Scientist: Which surface of archaeal 50S ribosomal protein L34e does this nanobody cover?

The target is MGKVGKGVRCTVTGCGEEAVRSVSPVDVSRAGLKSTSSGRGYLCKNHYKELKKKLRKDKELERMRMTG

The starting nanobody is EVQLQESGGGLVQAGGSLRLSCAASGSSLSISLAGWYRQAPGKQREVVAVITSAGTAFYVDSVKGRFTISRDNAKNTVYLQMNSLKPEDTAVYYCNVGFFDDDDNEEWGKGTLVTVSS

Structure prediction before any mutation:
């Protein structure tokens, strides 16, 4: 699933670590990360973990709006 | 080993302002995703604001335009500026921070009480 080829670097601005996942540009935007790529984002392990945590918190933020 | 110290809570009149701080100690790791949550008496803990490692902030609608989350990476500290406070903002406020490492770790502060009087 979202795996990347060897040597691909994290596209988060200022990072450059080896990427371990590719993600959609929509998910990069929803995660609030800044990517140098206009297409798919390539994320190192740490930025991918941050993206996952943020997307989980998105559900909490949306639930509160729905109940209001 | 990692400890979060929240400060800045207190009693304030409606319309007033407070600035909460959350400083991480006991670790040299950089903060990744950080946020502020609150829990009012008899209610479930709810997210208030989050800020990413890139500095991008997100807010629940009830605080948009009144609260500002920010971070100082050099101090491993996260802030919540709360303006135009309302009695319904009365709650214990908790910071929640993740760290860049190999594990999916995050830490919670002990909480700081904010009381907004009418």
């Amino acid at each position: 699933m979202g795996k990347v080829g060897k040597g691909v670097r994290c596209t988060v601005t200022g990072c450059g670590e080896e990427a371990v996942r590719s993600v959609s540009p929509v998910d990069v935007s929803r995660a609030g990360l800044k990517s140098t790529s206009s297409g798919r984002g390539y994320l190192c392990k740490n930025h991918y973990k941050e993206l996952k945590k943020k997307l989980r918190k998105d559900k909490e933020l949306e639930r509160m709006r729905m109940t209001g | 080993e990692v400890q979060l110290q929240e400060s800045g809570g207190g009693l304030v009149q409606a319309g007033g302002s407070l600035r909460l701080s959350c400083a991480a100690s006991g670790s040299s790791l950089s903060i990744s995703l950080a946020g502020w949550y609150r829990q009012a008496p008899g209610k479930q803990r709810e997210v208030v604001a989050v800020i990413t490692s890139a500095g991008t902030a997100f807010y629940v609608d009830s605080v948009k335009g009144r609260f500002t989350i920010s971070r100082d990476n050099a101090k491993n500290t996260v802030y919540l500026q709360m303006n135009s406070l309302k009695p319904e903002d009365t709650a214990v406020y908790y910071c929640n921070v993740g760290f860049f490492d190999d594990d999916d770790n995050e830490e919670w502060g002990k909480g700081t009480l904010v009381t907004v009087s009418s």

Colleague: A mostly helical, lysine-rich face and a neighbouring loop. The structures and every change in binding come from a computational model judging predicted interfaces, not from measurement. Numbering runs sequentially along each chain, with no antibody scheme.

The binder's CDR1 lies against target E50, K53, K54 and K57, while CDR2 reaches the loop at G32 and K34. CDR3 meets target N46, H47 and K49, and the framework covers the stretch from K57 to R65.

Scientist: What happens with G98N and D101S, both in CDR3?

Colleague: The mutant ranks better. Binder G98 only grazes target K53, whereas asparagine rests against it and forms a hydrogen bond. S101 trades a faint touch on target N46 for a backbone hydrogen bond to K49, though binder L33 loses contact with E50. The new bonds plausibly explain the gain, but neither swap is isolated. Both carry forward.

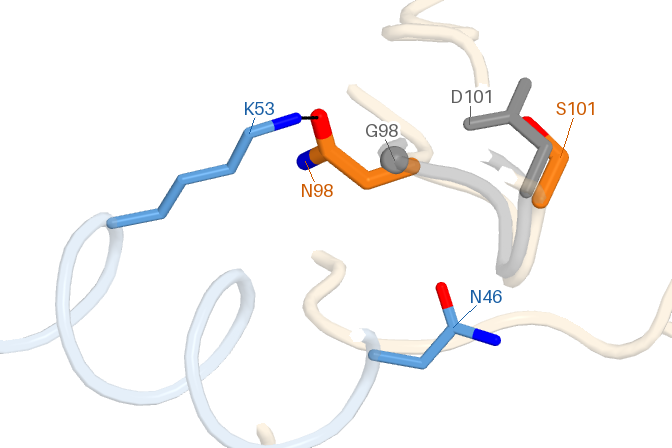
D101S and G98N near target N46 and K53, with old side chains gray, new ones orange and target residues blue. Only one of the repeated predictions is pictured each time, with dashes for its possible hydrogen bonds; only those that persist from model to model count as bonds in the text.

Scientist: And D104N, further along CDR3?

Colleague: It is predicted to weaken binding greatly against the best design so far. Binder D104 forms a salt bridge with target K53, while asparagine finds no lasting partner. The two are nearly the same shape, so the lost charge is the likely cause.

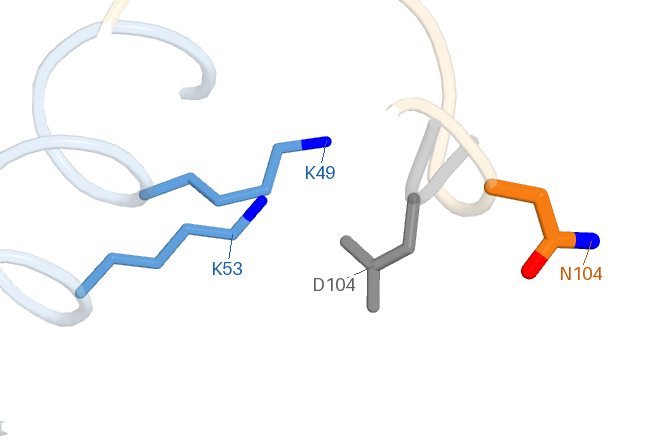
D104N with target K49 and K53.

Scientist: What about S53N in CDR2?

Colleague: That ranks far worse. Binder S53 hydrogen-bonds to target E50 through both backbone and side chain. With asparagine, the model cannot place the binder reliably. A small hydroxyl may fit where a longer amide cannot.

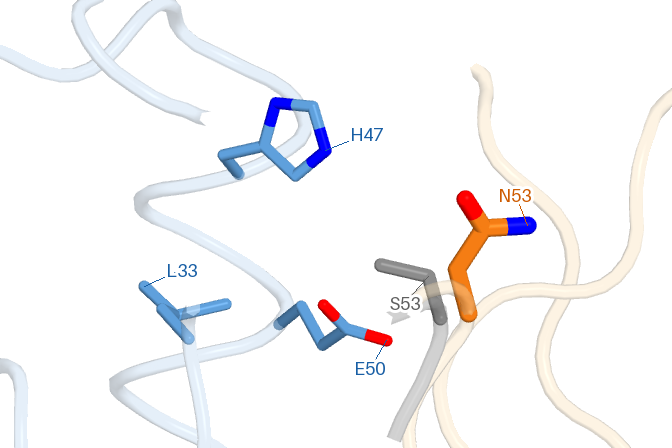
S53N with target L33, H47 and E50.

Scientist: Suppose S32A in CDR1 comes with D102E in CDR3.

Colleague: The predicted effect is strongly negative. Binder S32 lies against target E50, and D102 offers a backbone hydrogen bond to K49. Removing a hydroxyl and lengthening an acid look mild, yet the mutant has no trustworthy docking, and I can't say which swap is responsible.

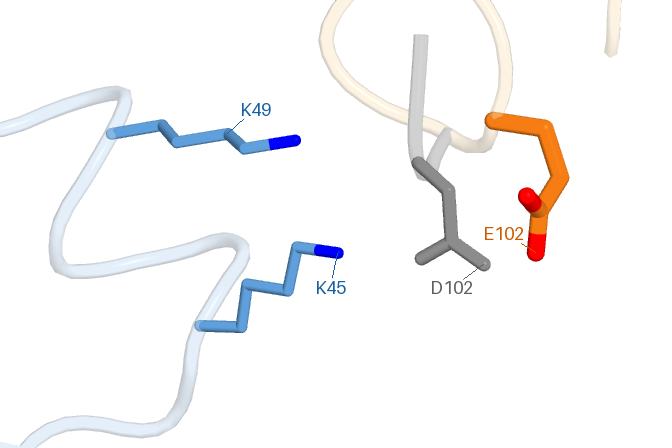
D102E with target K45 and K49.

Scientist: How do S53K and F100M fare together?

Colleague: By the model, the mutant is far less likely to bind. Binder S53 bonds to target E50 and F100, in CDR3, rests on N46 and H47, but after the swaps the binder's position is uncertain. Lysine might seem suited to a glutamate, yet like asparagine it may be too large here. F100M could also contribute.

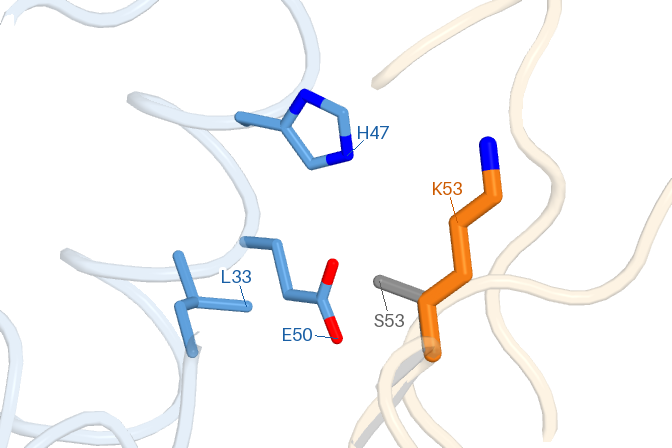
S53K, laid onto the earlier design's pose, with target L33, H47 and E50.

Scientist: And F58Y in CDR2, with F100L?

Colleague: This pair ranks far worse. Binder Y58 keeps contact with target G32 and K54 and adds a hydrogen bond to the G32 backbone, but leaves A31. L100 keeps N46 and loses H47. Elsewhere, binder D103 gains a backbone bond to target K49, and V47 slips off M64. The lost packing may outweigh the new bonds, though the swaps can't be separated.

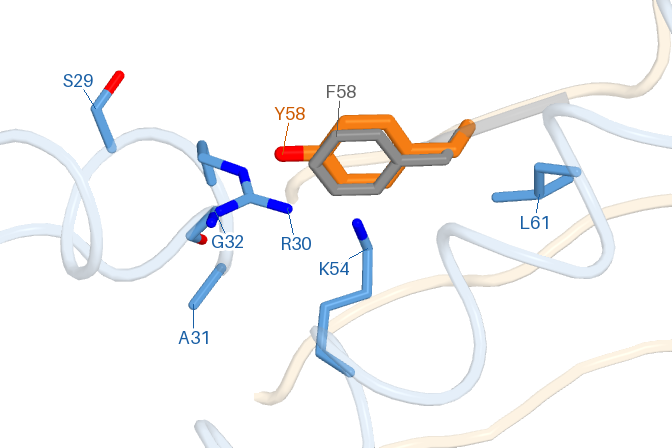
F58Y with target S29, R30, A31, G32, K54 and L61.

Scientist: What do S30R and S32G do in CDR1?

Colleague: They are predicted to strengthen binding. Binder position 30 has no consistent target partner either way, and glycine at 32 merely brushes target E50, where serine sat against it. The gains appear in CDR3, as backbone hydrogen bonds from S101 to target N46 and from D103 to K49, while V47 loses M64. The binder may settle slightly differently, but the local contacts don't explain the result. Both swaps join the best design so far.

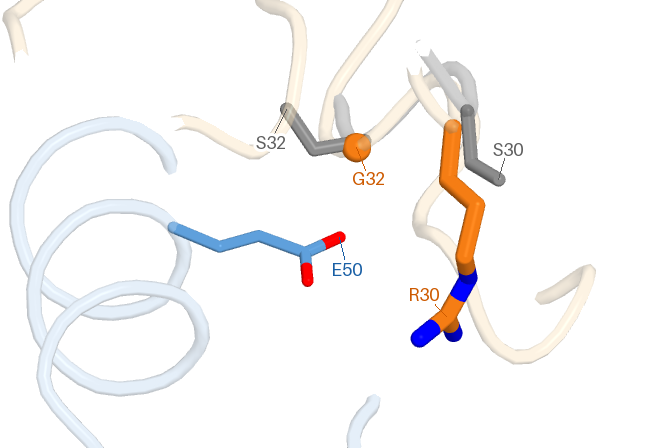
S32G and S30R with target E50.

Scientist: What about F100R alone?

Colleague: The mutant is much less likely to bind, by the model. Arginine hydrogen-bonds to target H47 but gives up the ring's packing against N46 and H47. This spot seems to prefer a broad aromatic face, which would also fit the poor results of the pairs containing methionine and leucine.

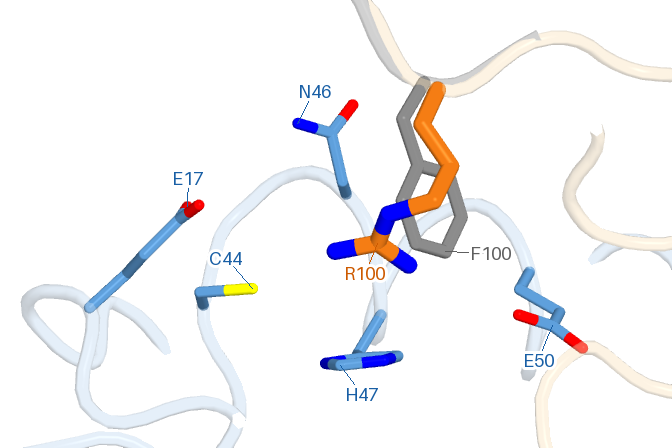
F100R with target E17, C44, N46, H47 and E50.

Scientist: Take T52Y in CDR2 with D102I.

Colleague: They rank far worse. Binder T52 nestles against target G32 and hydrogen-bonds to its backbone, whereas D102 now only skims K45 and K49. The mutant yields no dependable arrangement. Tyrosine crowding the target's loop is a reasonable guess, but isoleucine may share the blame.

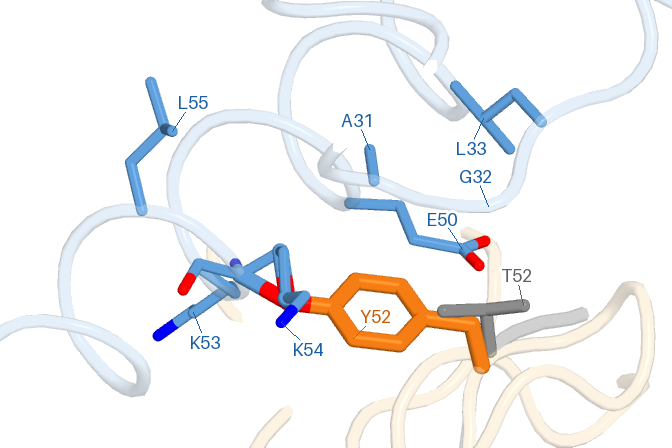
T52Y with target A31, G32, L33, E50, K53, K54 and L55.

Scientist: And S101I with D102S?

Colleague: The predicted effect is negative, and large. Binder I101 keeps the backbone bond to target K49 but loses the one to N46. S102 grazes K45 and no longer reaches K49. A bulky, branched residue might distort this part of CDR3, though these small contact changes hardly account for such a drop.

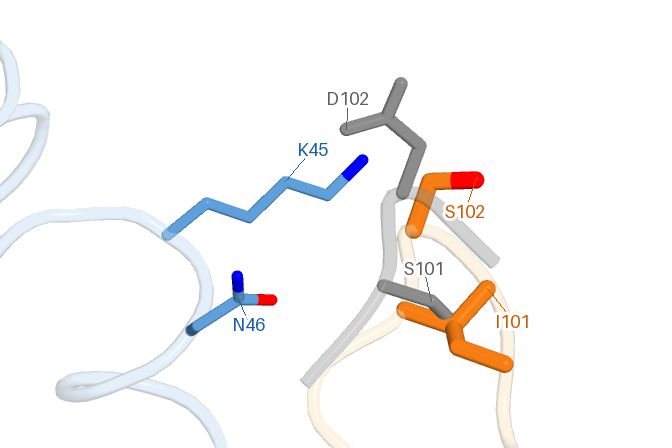
S101I and D102S with target K45 and N46.

Scientist: What does N98V do?

Colleague: It ranks worse. Binder N98 lies against target K53 and hydrogen-bonds to it, a bond valine's side chain cannot make. The binder adopts a different pose, with V98 just brushing target K59, so the asparagine may help hold CDR3 in position.

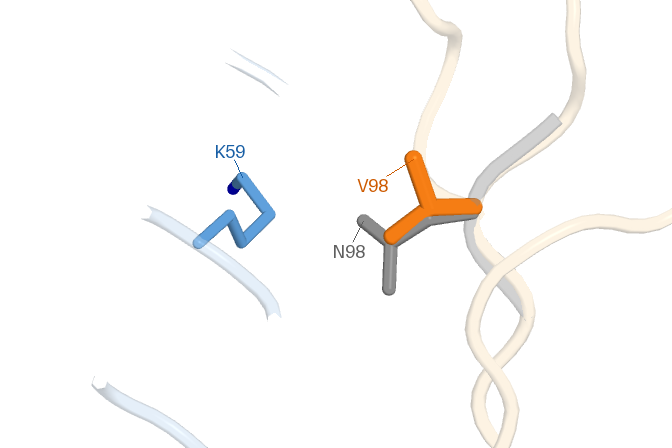
N98V with target K59, the old binder laid onto the new pose.

Scientist: And N98Y at the same position?

Colleague: That is predicted to weaken binding. Tyrosine still leans on target K53 but makes no hydrogen bond to it, and a new bond from binder S53 to target H47 doesn't compensate. Together with valine, this suggests that position 98 needs a compact polar group.

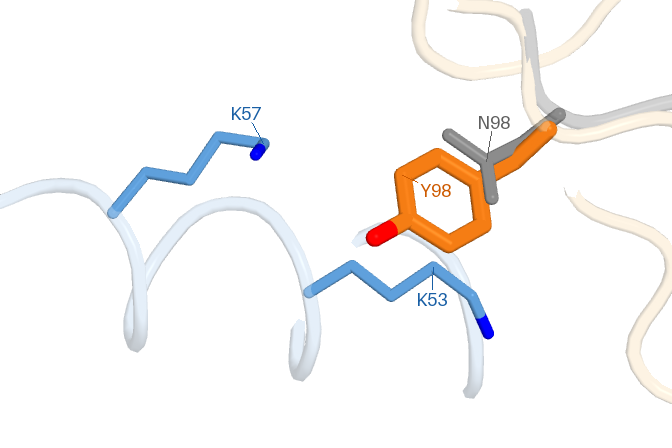
N98Y with target K53 and K57.

Scientist: How about Y59F in CDR2 with S101A?

Colleague: The mutant ranks about the same, so neither swap is kept. Binder Y59 has no regular contact, and F59 only skims target L61. A101 retains the backbone bond to K49 and loses that to N46, while binder V50 gains contact with target K57 and F58 with A31. These changes may cancel. Isoleucine lost the same N46 bond, so that loss alone probably doesn't explain its mutant's drop.

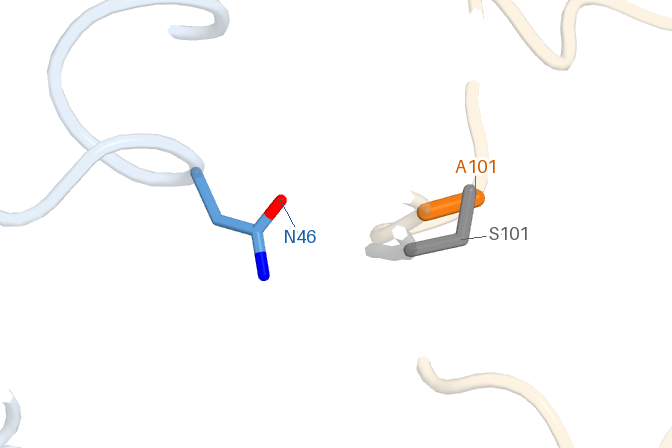
S101A with target N46.

Scientist: What happens with E106Y in CDR3?

Colleague: By the model, it is far less likely to bind. Binder E106 makes only glancing contact with target K53, yet with tyrosine no reliable complex emerges. So faint a contact explains little, although an acid may matter near these lysines even without a close pairing.

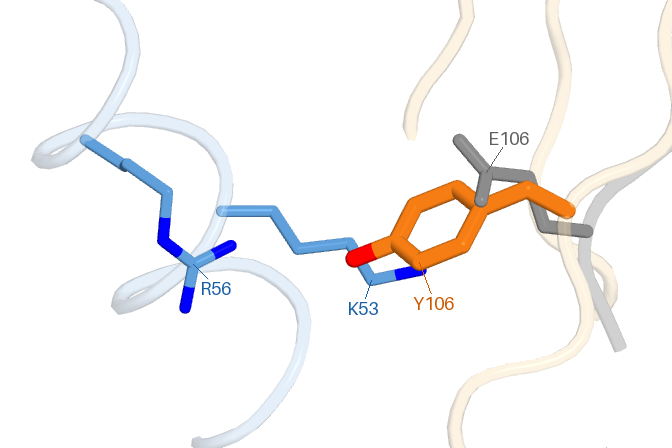
E106Y, laid onto the earlier design's pose, with target K53 and R56.

Scientist: And F58V together with E106D?

Colleague: The predicted effect is positive. Binder V58 keeps target K54 and exchanges G32 for L61, a hydrophobic partner. D106 forms the salt bridge with K53 that glutamate did not. Binder N98 shifts its hydrogen bond from target K53 to K49, V50 gains K57, and T52 gains K54. The shorter side chains may allow a closer fit, though neither can take sole credit. Both carry forward.

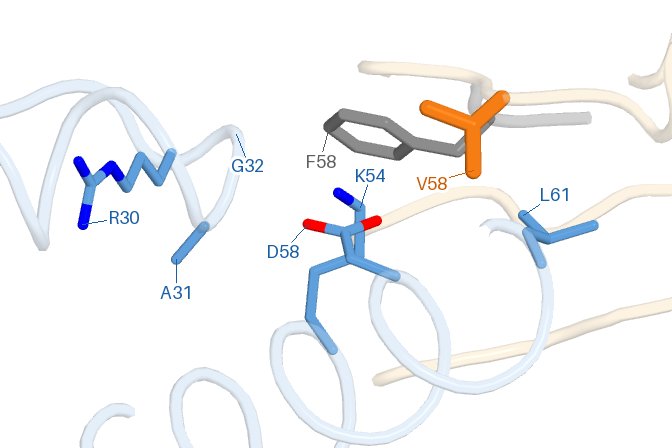
F58V with target R30, A31, G32, K54, D58 and L61.

Scientist: What about L33Y in the binder's CDR1?

Colleague: It ranks far worse than the best design so far. The leucine sits against target K53 and K54, whose long carbon stems can pack with a hydrophobic side chain. With tyrosine, the model settles on no convincing placement, perhaps because the ring is too big for that space.

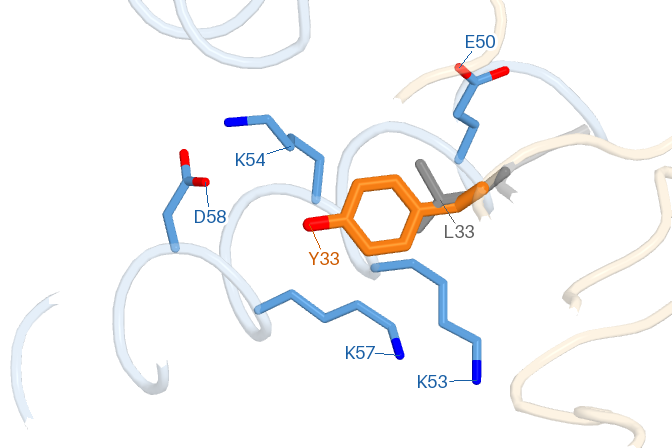
L33Y with target E50, K53, K54, K57 and D58.

Scientist: And the charge reversal D102K?

Colleague: It is predicted to strengthen binding, and it is kept. Binder D102 by now has a salt bridge with target K45, which lysine gives up for a backbone hydrogen bond to K49. Elsewhere, binder L33 regains target E50, Y37 hydrogen-bonds to E60, and N96 to K57. The benefit seems to come from a better overall seating, since the new charge has no evident partner.

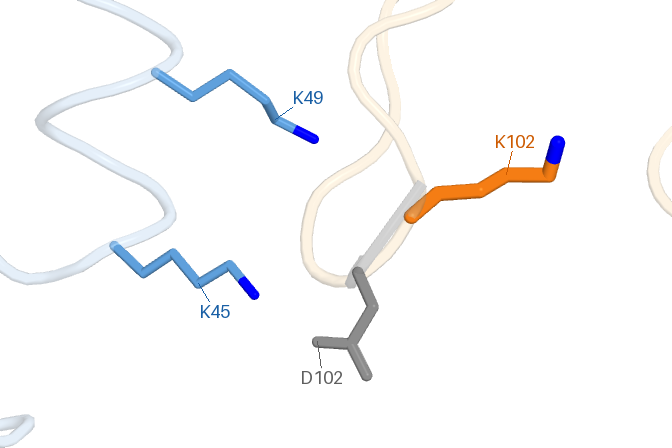
D102K with target K45 and K49.

Scientist: What do L33F and D104L do together?

Colleague: The mutant ranks far worse, and it docks differently. Binder residue 33 leaves target E50, K53, K54 and K57 for R56, K59, E60 and R63. L104 replaces the aspartate's backbone bond to K53 with one to K59 and lies against K52, L55 and R56. Either swap could be responsible, since a ring at 33 and a neutral residue at 104 each fared badly alone.

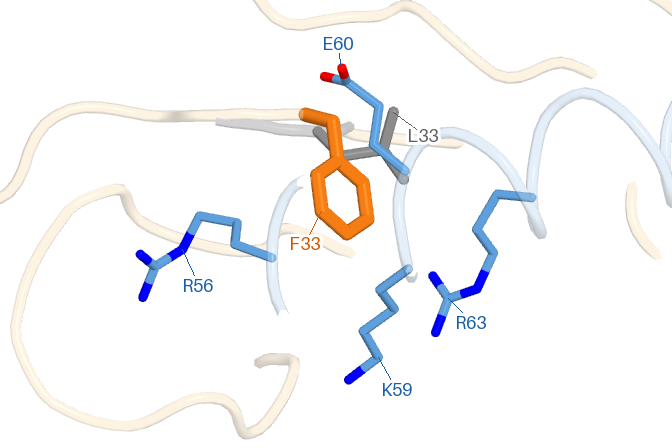
L33F with target R56, K59, E60 and R63, the old binder laid onto the new pose.

Scientist: Which design comes out best overall?

Colleague: The one carrying S30R, S32G, F58V, G98N, D101S, D102K and E106D. It ranks far better than the start, and the model is confident in its interface.

Its sequence is EVQLQESGGGLVQAGGSLRLSCAASGSSLRIGLAGWYRQAPGKQREVVAVITSAGTAVYVDSVKGRFTISRDNAKNTVYLQMNSLKPEDTAVYYCNVNFFSKDDNDEWGKGTLVTVSS

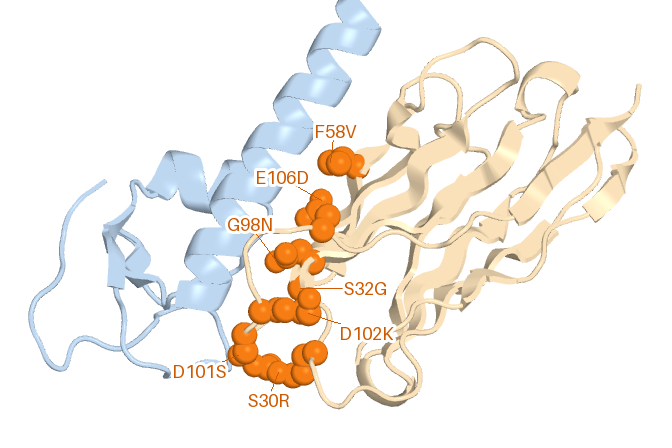
The final complex, with the target pale blue, the binder pale orange and side chains that differ from the start as orange spheres.

Scientist: So what does this target want from a binder?

Colleague: The predictions favor a CDR3 that engages the target's lysines in specific ways. That means aspartates at binder 104 and 106 near target K53, with 106 also reaching K57, a compact polar N98 against K49 and K53, and backbone hydrogen bonds to K49. Binder 100 does best as phenylalanine beside target N46, and 101 as a small residue. Acid isn't needed everywhere, as lysine at 102 shows.

Outside CDR3, they favor close-fitting side chains: binder L33 among the lysine stems, S53 bonding to target E50, T52 against the G32 backbone, and valine at 58 meeting K54 and L61. Framework contacts, including binder Y37 with target K57 and E60 and D61 with R65, extend the interface but go untested.

The predictions argue against rings at binder 33, larger residues at 53 and possibly 52, and removing the acids at 104 and 106. They also disfavor trading the packing of F100 for a hydrogen bond.